Mutations at the interface of a minibinder and Helicobacter OMP745

The starting design is a 91-residue minibinder that lays its second helix across strands and loops of OMP745, a Helicobacter protein. Its first helix rests against a target loop, while the connecting loops and the third helix supply contacts at the edges.

Target sequence: MSIYVKNRIRGKISLHERGQGKYRVHFEAHQVVVQAKCSTREVEHYQIDDDITIALKVIEVLIPNFTQRLKLDPMAFNGVILSMKTDRKEPNMQRVEIGLNDCSVDFVLDQGSIDLYRFDDGKELVLFCKPEHVAIY

Starting binder sequence: HLSSKELGEIYAGEYELASESAEEAAKSGGDPDVIVDQVVVLIELLNAWEDDDEIRRVAIVFLRGLAKDHADNPELSAAFAKKADEIEAEQ

Predicted structure:
């Protein structure tokens, strides 16, 4: 399930890997690893251990049925639903807060998606942000 | 781009994982559209280092294979095939 979010976190650059005309840059924040795809020109502006801010635009959610036997890539991270509250502007929408170790992310979902995916307080989820949905500042 | 042989060798374990996960979710009463969405997310996670075009190509191949391999569950099979067609049309 793809969830549109507007979350910013601070982290450090931990790895550069070169691909075909692109670099894969790892960011570490709060024991969460996130990838961005960077051009060679962009990578020249970043060094390992640089402090940067990243924005996560869209987060993919995996439910437990799909994670039980998975050897997860370091880019996947665990979360737990901390709260769900009716959205102030759209009463058929819920604001969901997911805890990540010592920080959290929040997003808005329709009640139909919450029911289909059986979201509830304390539910454990696996989260993943596709590199194309990571922005670097 | 990877050849068909290279894709088959690299992705066979991932395909089996997706197929088994989909079967377990269906047995638990999961909605076919949710199962298909979750299979796509799983493929994207397992191939996050690849180019977007390669991820899309792998997803189409996997979903069409899953539609065939899960023909005994017509709603799920149809949902897999529909999703593959949707992804292909977005290119």
């Amino acid at each position: 399930m793809s969830i549109y979010v507007k979350n910013r976190i601070r982290g450090k650059i931990s790895l550069h890997e070169r691909g075909q005309g692109k670099y894969r840059v790892h960011f570490e924040a709060h024991q969460v690893v996130v990838q961005a795809k960077c051009s060679t020109r962009e990578v020249e502006h970043y060094q390992i251990d640089d402090d940067i801010t990243i924005a996560l635009k869209v987060i993919e959610v995996l439910i437990p049925n799909f994670t039980q036997r998975l050897k997860l890539d370091p880019m996947a991270f665990n979360g737990v639903i901390l709260s769900m509250k009716t959205d102030r502007k759209e009463p058929n929408m819920q604001r969901v807060e997911i805890g990540l170790n010592d920080c959290s992310v929040d997003f808005v979902l329709d009640q139909g998606s919450i029911d289909l995916y059986r979201f509830d307080d304390g539910k454990e989820l696996v989260l993943f942000c596709k590199p194309e949905h990571v922005a670097i500042y | 781009h990877l050849s068909s042989k290279e894709l088959g060798e690299i992705y066979a374990g991932e395909y089996e994982l997706a197929s088994e996960s989909a079967e377990e979710a269906a047995k638990s009463g999961g909605d076919p559209d949710v199962i298909v969405d979750q299979v796509v997310v799983l493929i994207e996670l397992l191939n996050a280092w690849e180019d977007d075009d390669e991820i899309r190509r792998v997803a189409i191949v996997f979903l069409r294979g899953l539609a065939k391999d899960h023909a005994d569950n017509p709603e799920l099979s149809a949902a897999f095939a529909k999703k593959a067609d949707e992804i292909e049309a977005e290119q």

All structures and binding changes described here are computed predictions, not measurements. Each variant is made from and compared with the template, the best design up to that point. Mutations are always in the binder, and the partners that binder residues touch belong to the target.

The first variant, D31→A, alters a loop aspartate that rests against target L116. With this mutation, the binder is expected to bind about as tightly, and the template is unchanged. Alanine only grazes L116, which suggests that this contact contributes little.

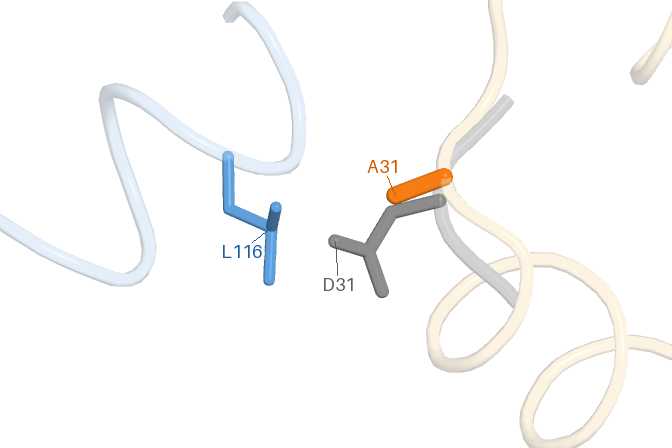
D31→A beside target L116, with the old side chain in gray, the new one in orange and the target in blue. Throughout, dashed lines are the polar contacts of just the one model drawn; a bond that most other predictions lack is treated as absent in the text.

L45→Q + W49→Y replaces a second-helix leucine lying on target A76 and F128 and a loop tryptophan lying on E17, R24 and Q35. Owing to the pair, the complex is predicted to weaken. The binder cannot be placed reliably, so its new contacts are unknown. A polar amide may suit the leucine's nonpolar site poorly, but the two effects cannot be separated.

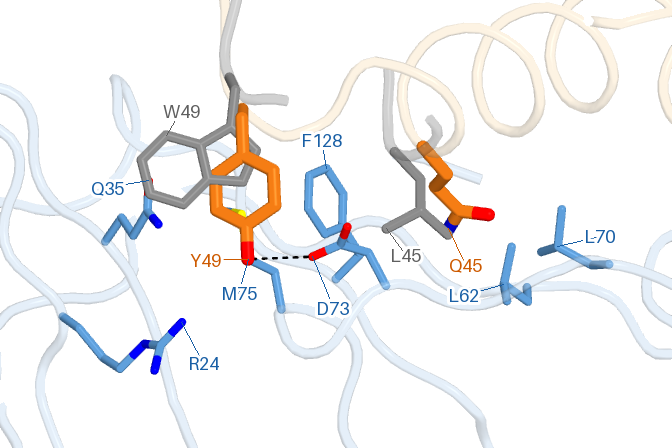
L45→Q + W49→Y with target R24, Q35, M75 and F128.

In A25→L + Q38→H, the first-helix alanine touches target F66, while the second-helix glutamine hydrogen-bonds to the backbone of V61 and I63 and lies against L62, I63 and F66. Following these mutations, the modelled complex is less stable. Again no dependable pose emerges. Lost hydrogen bonds and crowding near F66 are both plausible causes.

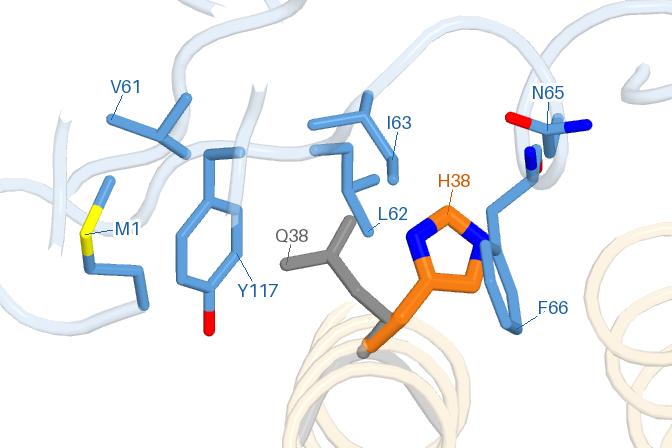
Q38→H, laid onto the earlier design's pose, with target V61, L62, I63 and F66.

S21→V + G30→Y changes a first-helix serine next to target F66 and a loop glycine with no lasting contact. The pair leaves the design a far stronger predicted binder, and it becomes the template. V21 still meets F66, while Y30 reaches I63, F66 and R118. The backbone of binder S28 and G29 now hydrogen-bonds to R118, although binder V39 leaves F66. The ring probably fills unused space and steadies the loop, but this variant alone cannot assign the credit.

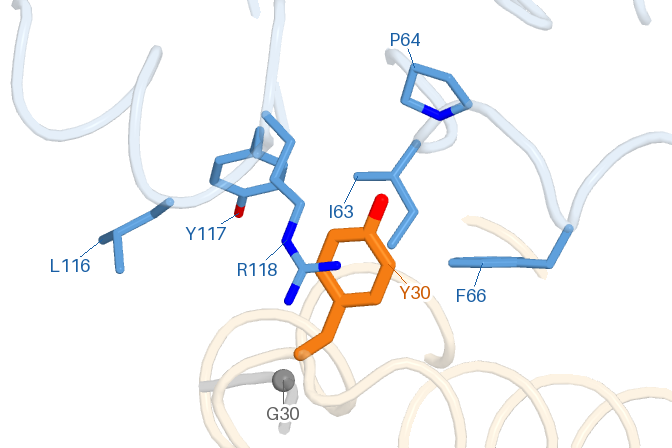
G30→Y with target I63, F66, Y117 and R118.

V41→Y enlarges a valine in the middle of the second helix that sits against target E60 and L62. With tyrosine installed, the design is predicted to be a far inferior binder. Y41 meets M1 instead, and binder E44 and L45 lose their packing against K130 and D73, respectively. The ring seems too large for the site, disturbing its neighbours along the helix.

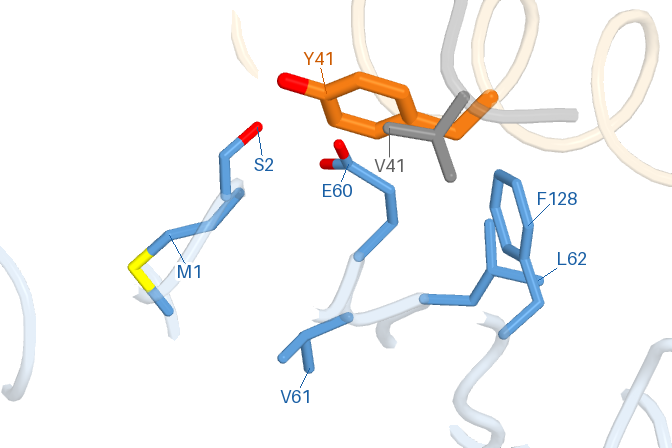
V41→Y with target M1, E60 and L62.

Q38→Y replaces the glutamine that bonds to the backbone of target V61 and I63. The binder's computed affinity falls. Tyrosine lies against V61, L62, I63 and Y117 but makes neither hydrogen bond. Packing apparently cannot substitute for an amide that can both donate to and accept from an exposed backbone.

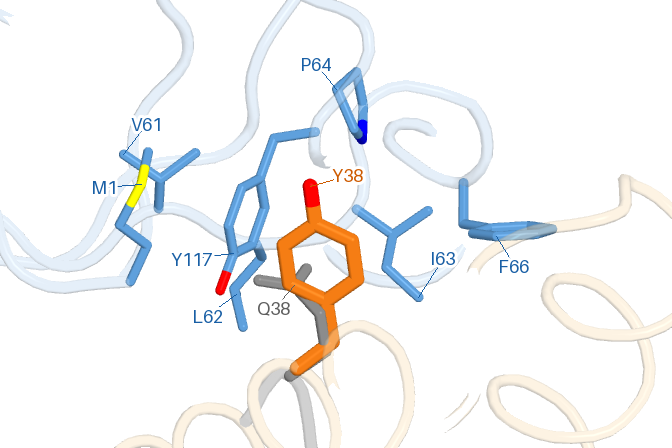
Q38→Y with target V61, L62, I63 and Y117.

Y30→Q exchanges the loop tyrosine resting on target I63, F66 and R118 for a flexible amide. With this mutation, the binder is expected to bind less tightly. Q30 only brushes I63 and N65, and both backbone bonds to R118 disappear, although binder I35 gains contact with F66. This supports the idea that the ring holds its loop against the target.

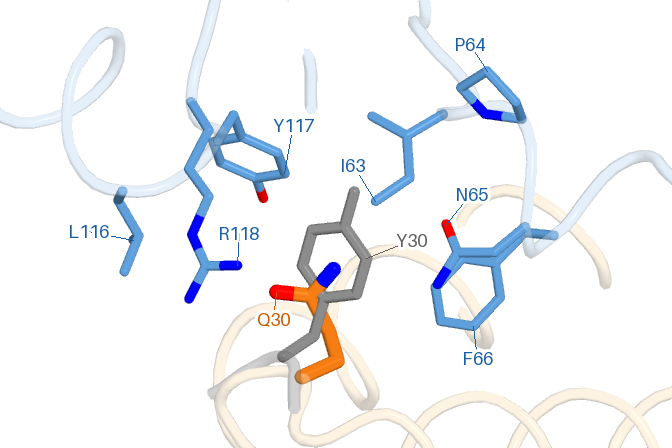
Y30→Q with target I63, N65, F66 and R118.

L45→F places an aromatic ring where the template's leucine touches target D73, M75, A76 and F128. Owing to this change, the modelled complex strengthens, and the variant becomes the template. F45 contacts L70, D73, A76 and F128. Elsewhere, binder Y30 gains packing and a hydrogen bond with N65, and the backbone of binder A48 bonds to K22. Phenylalanine probably fills this largely nonpolar patch more completely.

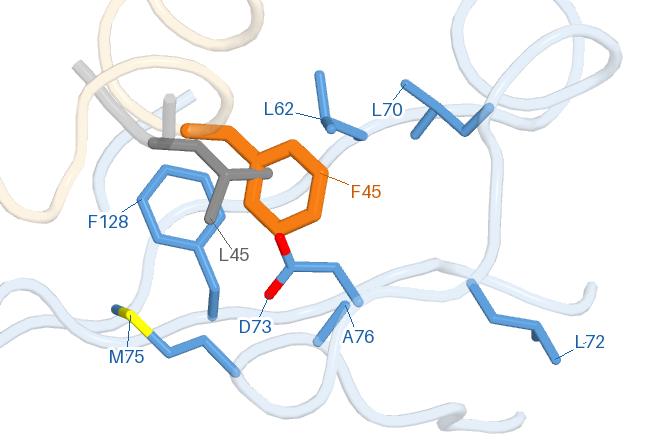
L45→F with target L70, D73, M75, A76 and F128.

Y30→Q is next made in this template, where the tyrosine touches target I63, N65 and R118 and hydrogen-bonds to N65. Following the mutation, the complex is predicted to be far less stable. Glutamine keeps only a glancing contact with I63, and binder A48 loses its bond to K22, though W49 gains one to Q35. The penalty may be larger here because the tyrosine also had the N65 bond to lose.

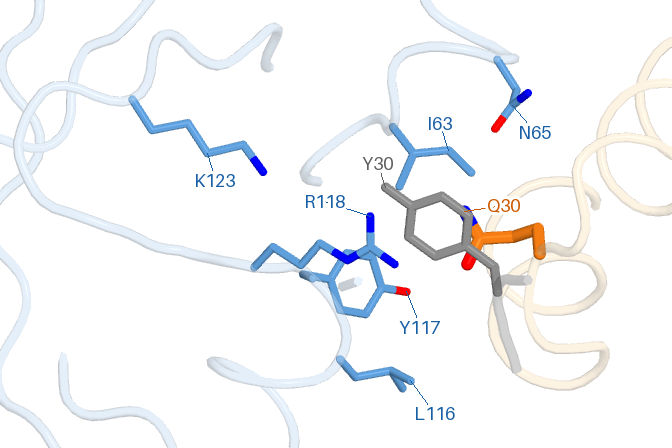
Y30→Q with target I63, N65 and R118.

Q38→L + W49→M removes the glutamine bonded to the target backbone and the tryptophan that now lies on K22, Q35 and M75. The pair leaves the design a much weaker binder in the prediction. L38 retains only I63, and M49 only Q35. Leucine cannot form the amide's hydrogen bonds and methionine covers less surface than an indole, so both may contribute.

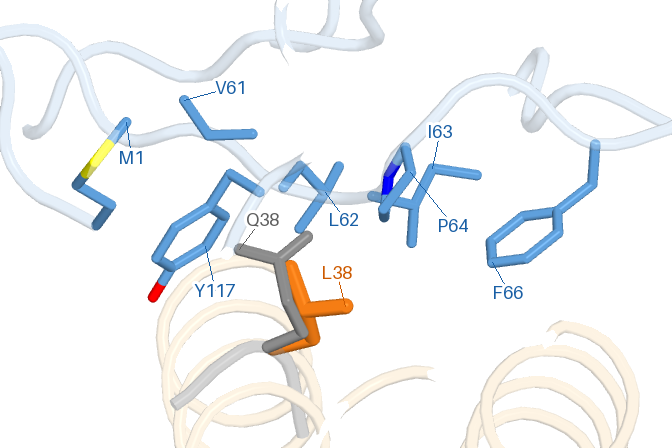
Q38→L with target V61, L62, I63 and Y117.

V41→Y is also made alongside binder F45, with the valine now touching target L62 and F128. With it installed, the design is expected to prove a far inferior binder. Y41 contacts E60, L62, F128 and K130, but the hydrogen bonds from binder D37 to M1 and from Y30 to N65 are lost. The ring appears to fit only at the expense of the helix's seating, so its additional partners do not help.

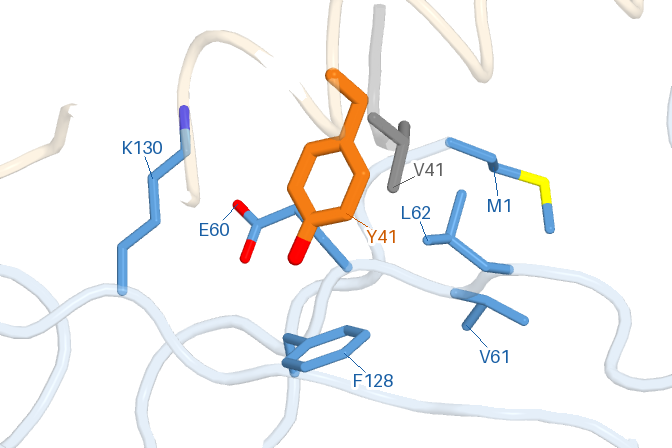
V41→Y with target M1, E60, L62, F128 and K130.

L17→Q + Q38→H modifies a first-helix leucine lying on target R69 together with the backbone-binding glutamine. Predicted affinity falls sharply. Q17 merely skims L70, while H38 keeps the bond to I63 but loses the bond to V61 and the contact with Y117. Histidine may be an incomplete mimic of glutamine, although its effect is not isolated here.

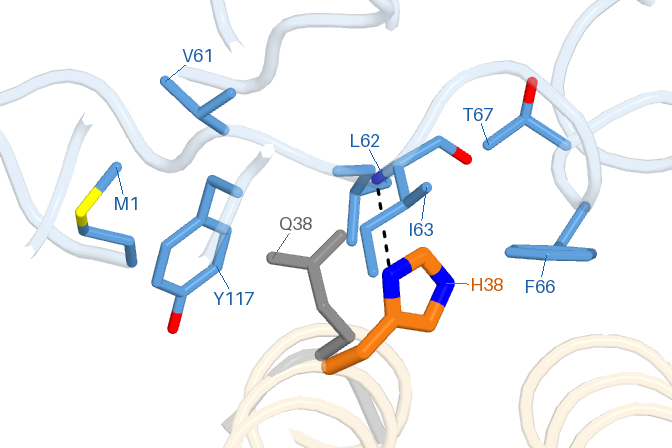
Q38→H with target V61, L62, I63 and F66.

F45→W enlarges the ring that sits among target L70, D73, A76 and F128. With this mutation, the binder is expected to bind less tightly. Tryptophan has the same partners, but binder Y30 trades N65 for F66, and Q38 loses Y117. The indole may slightly overfill the site and shift the helix.

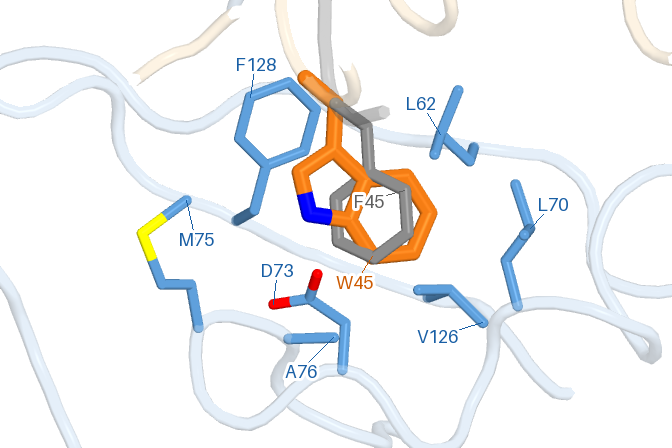
F45→W with target L70, D73, A76 and F128.

L46→V shortens a second-helix leucine that only just reaches target L70. Owing to this mutation, the computed complex weakens. Valine makes no persistent contact, and binder Y30 and Q38 again lose N65 and Y117. So marginal a contact hardly explains the result, and valine's lower helix propensity may play a part.

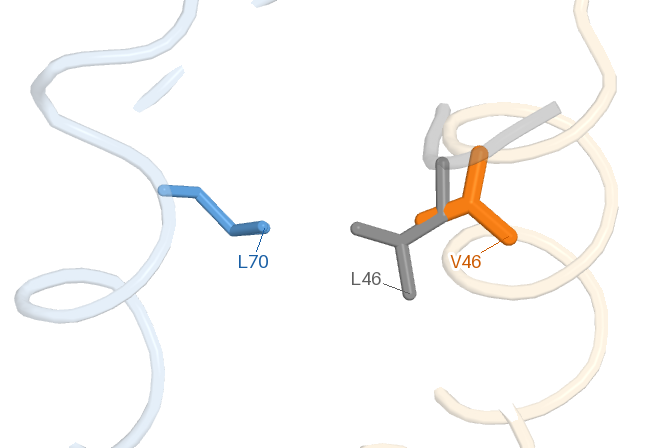
L46→V beside target L70.

V21→S returns the first-helix valine lying against target F66 to serine. Following this change, the modelled complex is more stable, and the variant becomes the template. S21 keeps F66 and hydrogen-bonds to the backbone of N65. Binder A25 also reaches N65, and Y30 gains Y117 and a bond to K123, while W49 stops packing against K22. A small hydroxyl side chain seems to let the helix settle closer, and the earlier gain from S21→V + G30→Y most likely came from the tyrosine.

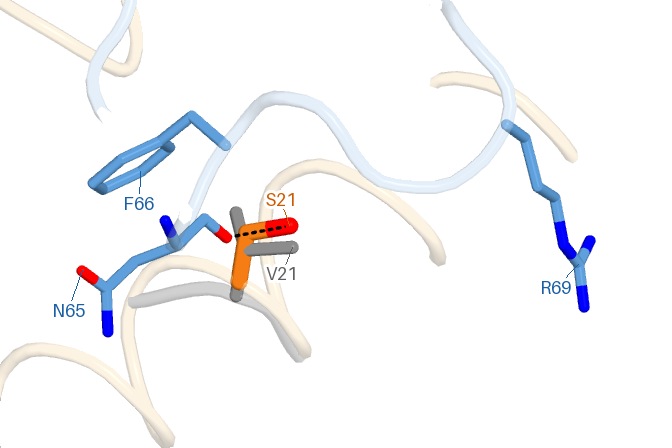
V21→S with target N65, F66 and R69.

E44→Y + L46→Y replaces a second-helix glutamate, which forms a salt bridge with target K130 near the like-charged E60, and the leucine at the edge of L70. The pair leaves the design a weaker predicted binder. Y44 lies against K130 and Y46 against L70, and binder L42 and W49 gain contacts. Losing the salt bridge may outweigh the added packing, though either tyrosine could be responsible.

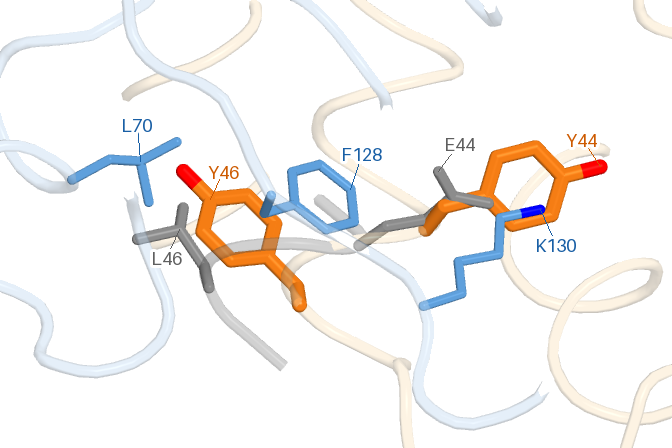
E44→Y + L46→Y with target L70, F128 and K130.

L42→F alters another second-helix leucine, this one resting on target L70. With phenylalanine installed, the design is predicted to be an inferior binder. F42 still meets only L70. Binder V39 gains F66 and W49 gains K37, while A25 loses F66. These exchanges offer no clear explanation.

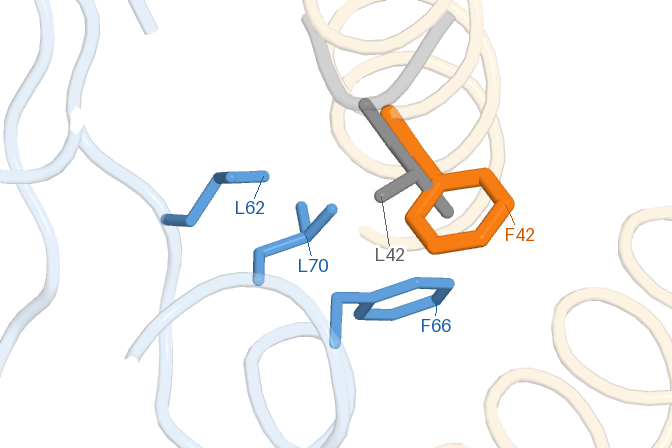
L42→F with target L62, F66 and L70.

Y30→E + V41→K puts charges in place of the tyrosine that engages target I63, N65, Y117, R118 and K123 and the valine lying on L62 and F128. The binder's computed affinity falls steeply. E30 keeps only I63, and binder S28 loses its bond to R118. K41 forms a salt bridge with E60 and a hydrogen bond with S2, but sits near the positive K130. The new polar contacts probably cannot repay the packing lost at the two sites.

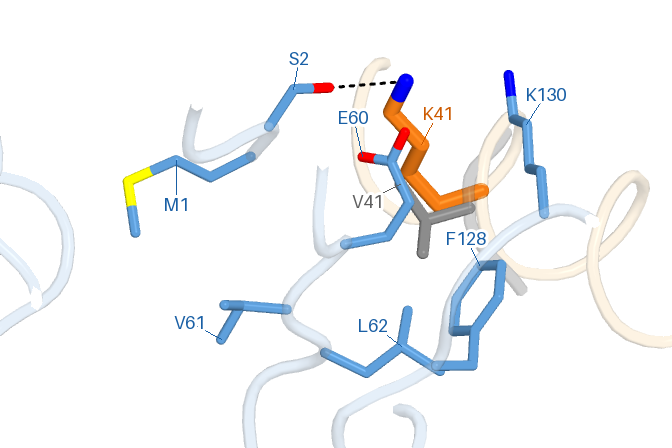
V41→K with target S2, E60, L62, F128 and K130.

S21→T adds a methyl group to the serine that touches target F66 and bonds to the backbone of N65. With this mutation, the binder is expected to bind less tightly. Threonine keeps F66 but loses the hydrogen bond, and binder A25 and Y30 lose N65 and K123, respectively. Like valine, threonine branches at its β-carbon, which may prevent a close approach despite its hydroxyl.

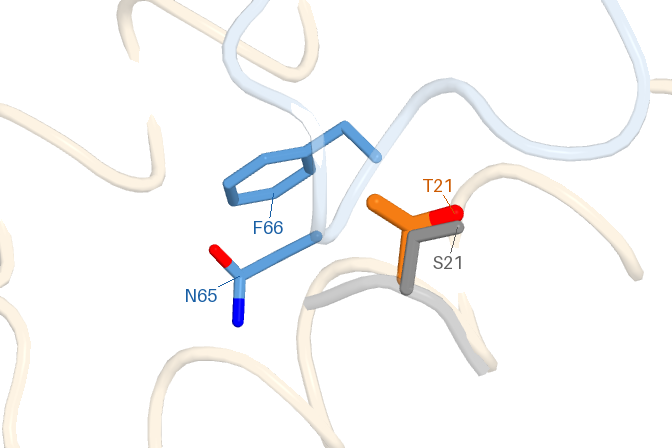
S21→T with target N65 and F66.

The best design overall is the template produced by V21→S. It differs from the starting design by G30→Y + L45→F and is predicted to bind far better, through a confidently modelled interface.

Final binder sequence: HLSSKELGEIYAGEYELASESAEEAAKSGYDPDVIVDQVVVLIEFLNAWEDDDEIRRVAIVFLRGLAKDHADNPELSAAFAKKADEIEAEQ

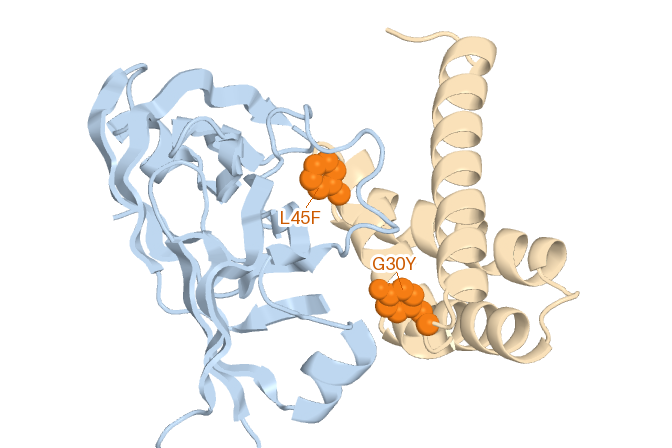
The final complex, with the target in pale blue, the binder in pale orange and the side chains changed by G30→Y + L45→F as orange spheres.

Against this target, the predictions favor a binder whose second helix has an aromatic anchor near each end. Tyrosine at loop position 30 lies on target I63, Y117 and R118 and bonds to N65 and K123. Phenylalanine at 45 fits the patch around L70, A76 and F128 better than leucine or tryptophan. Between them, glutamine at 38 pairs with the backbone of V61 and I63, and position 41 suits a compact nonpolar residue such as valine. On the first helix, serine at 21 is preferred to valine or threonine.

The predictions also favor keeping the binder's leucines at 42 and 46. E44 and W49 appear worth retaining, although they are changed only in pairs, whereas position 31 tolerates alanine. The changes to avoid are removing the ring at 30, giving up the amide at 38, and placing a bulky residue at 41, even when it touches more of the target.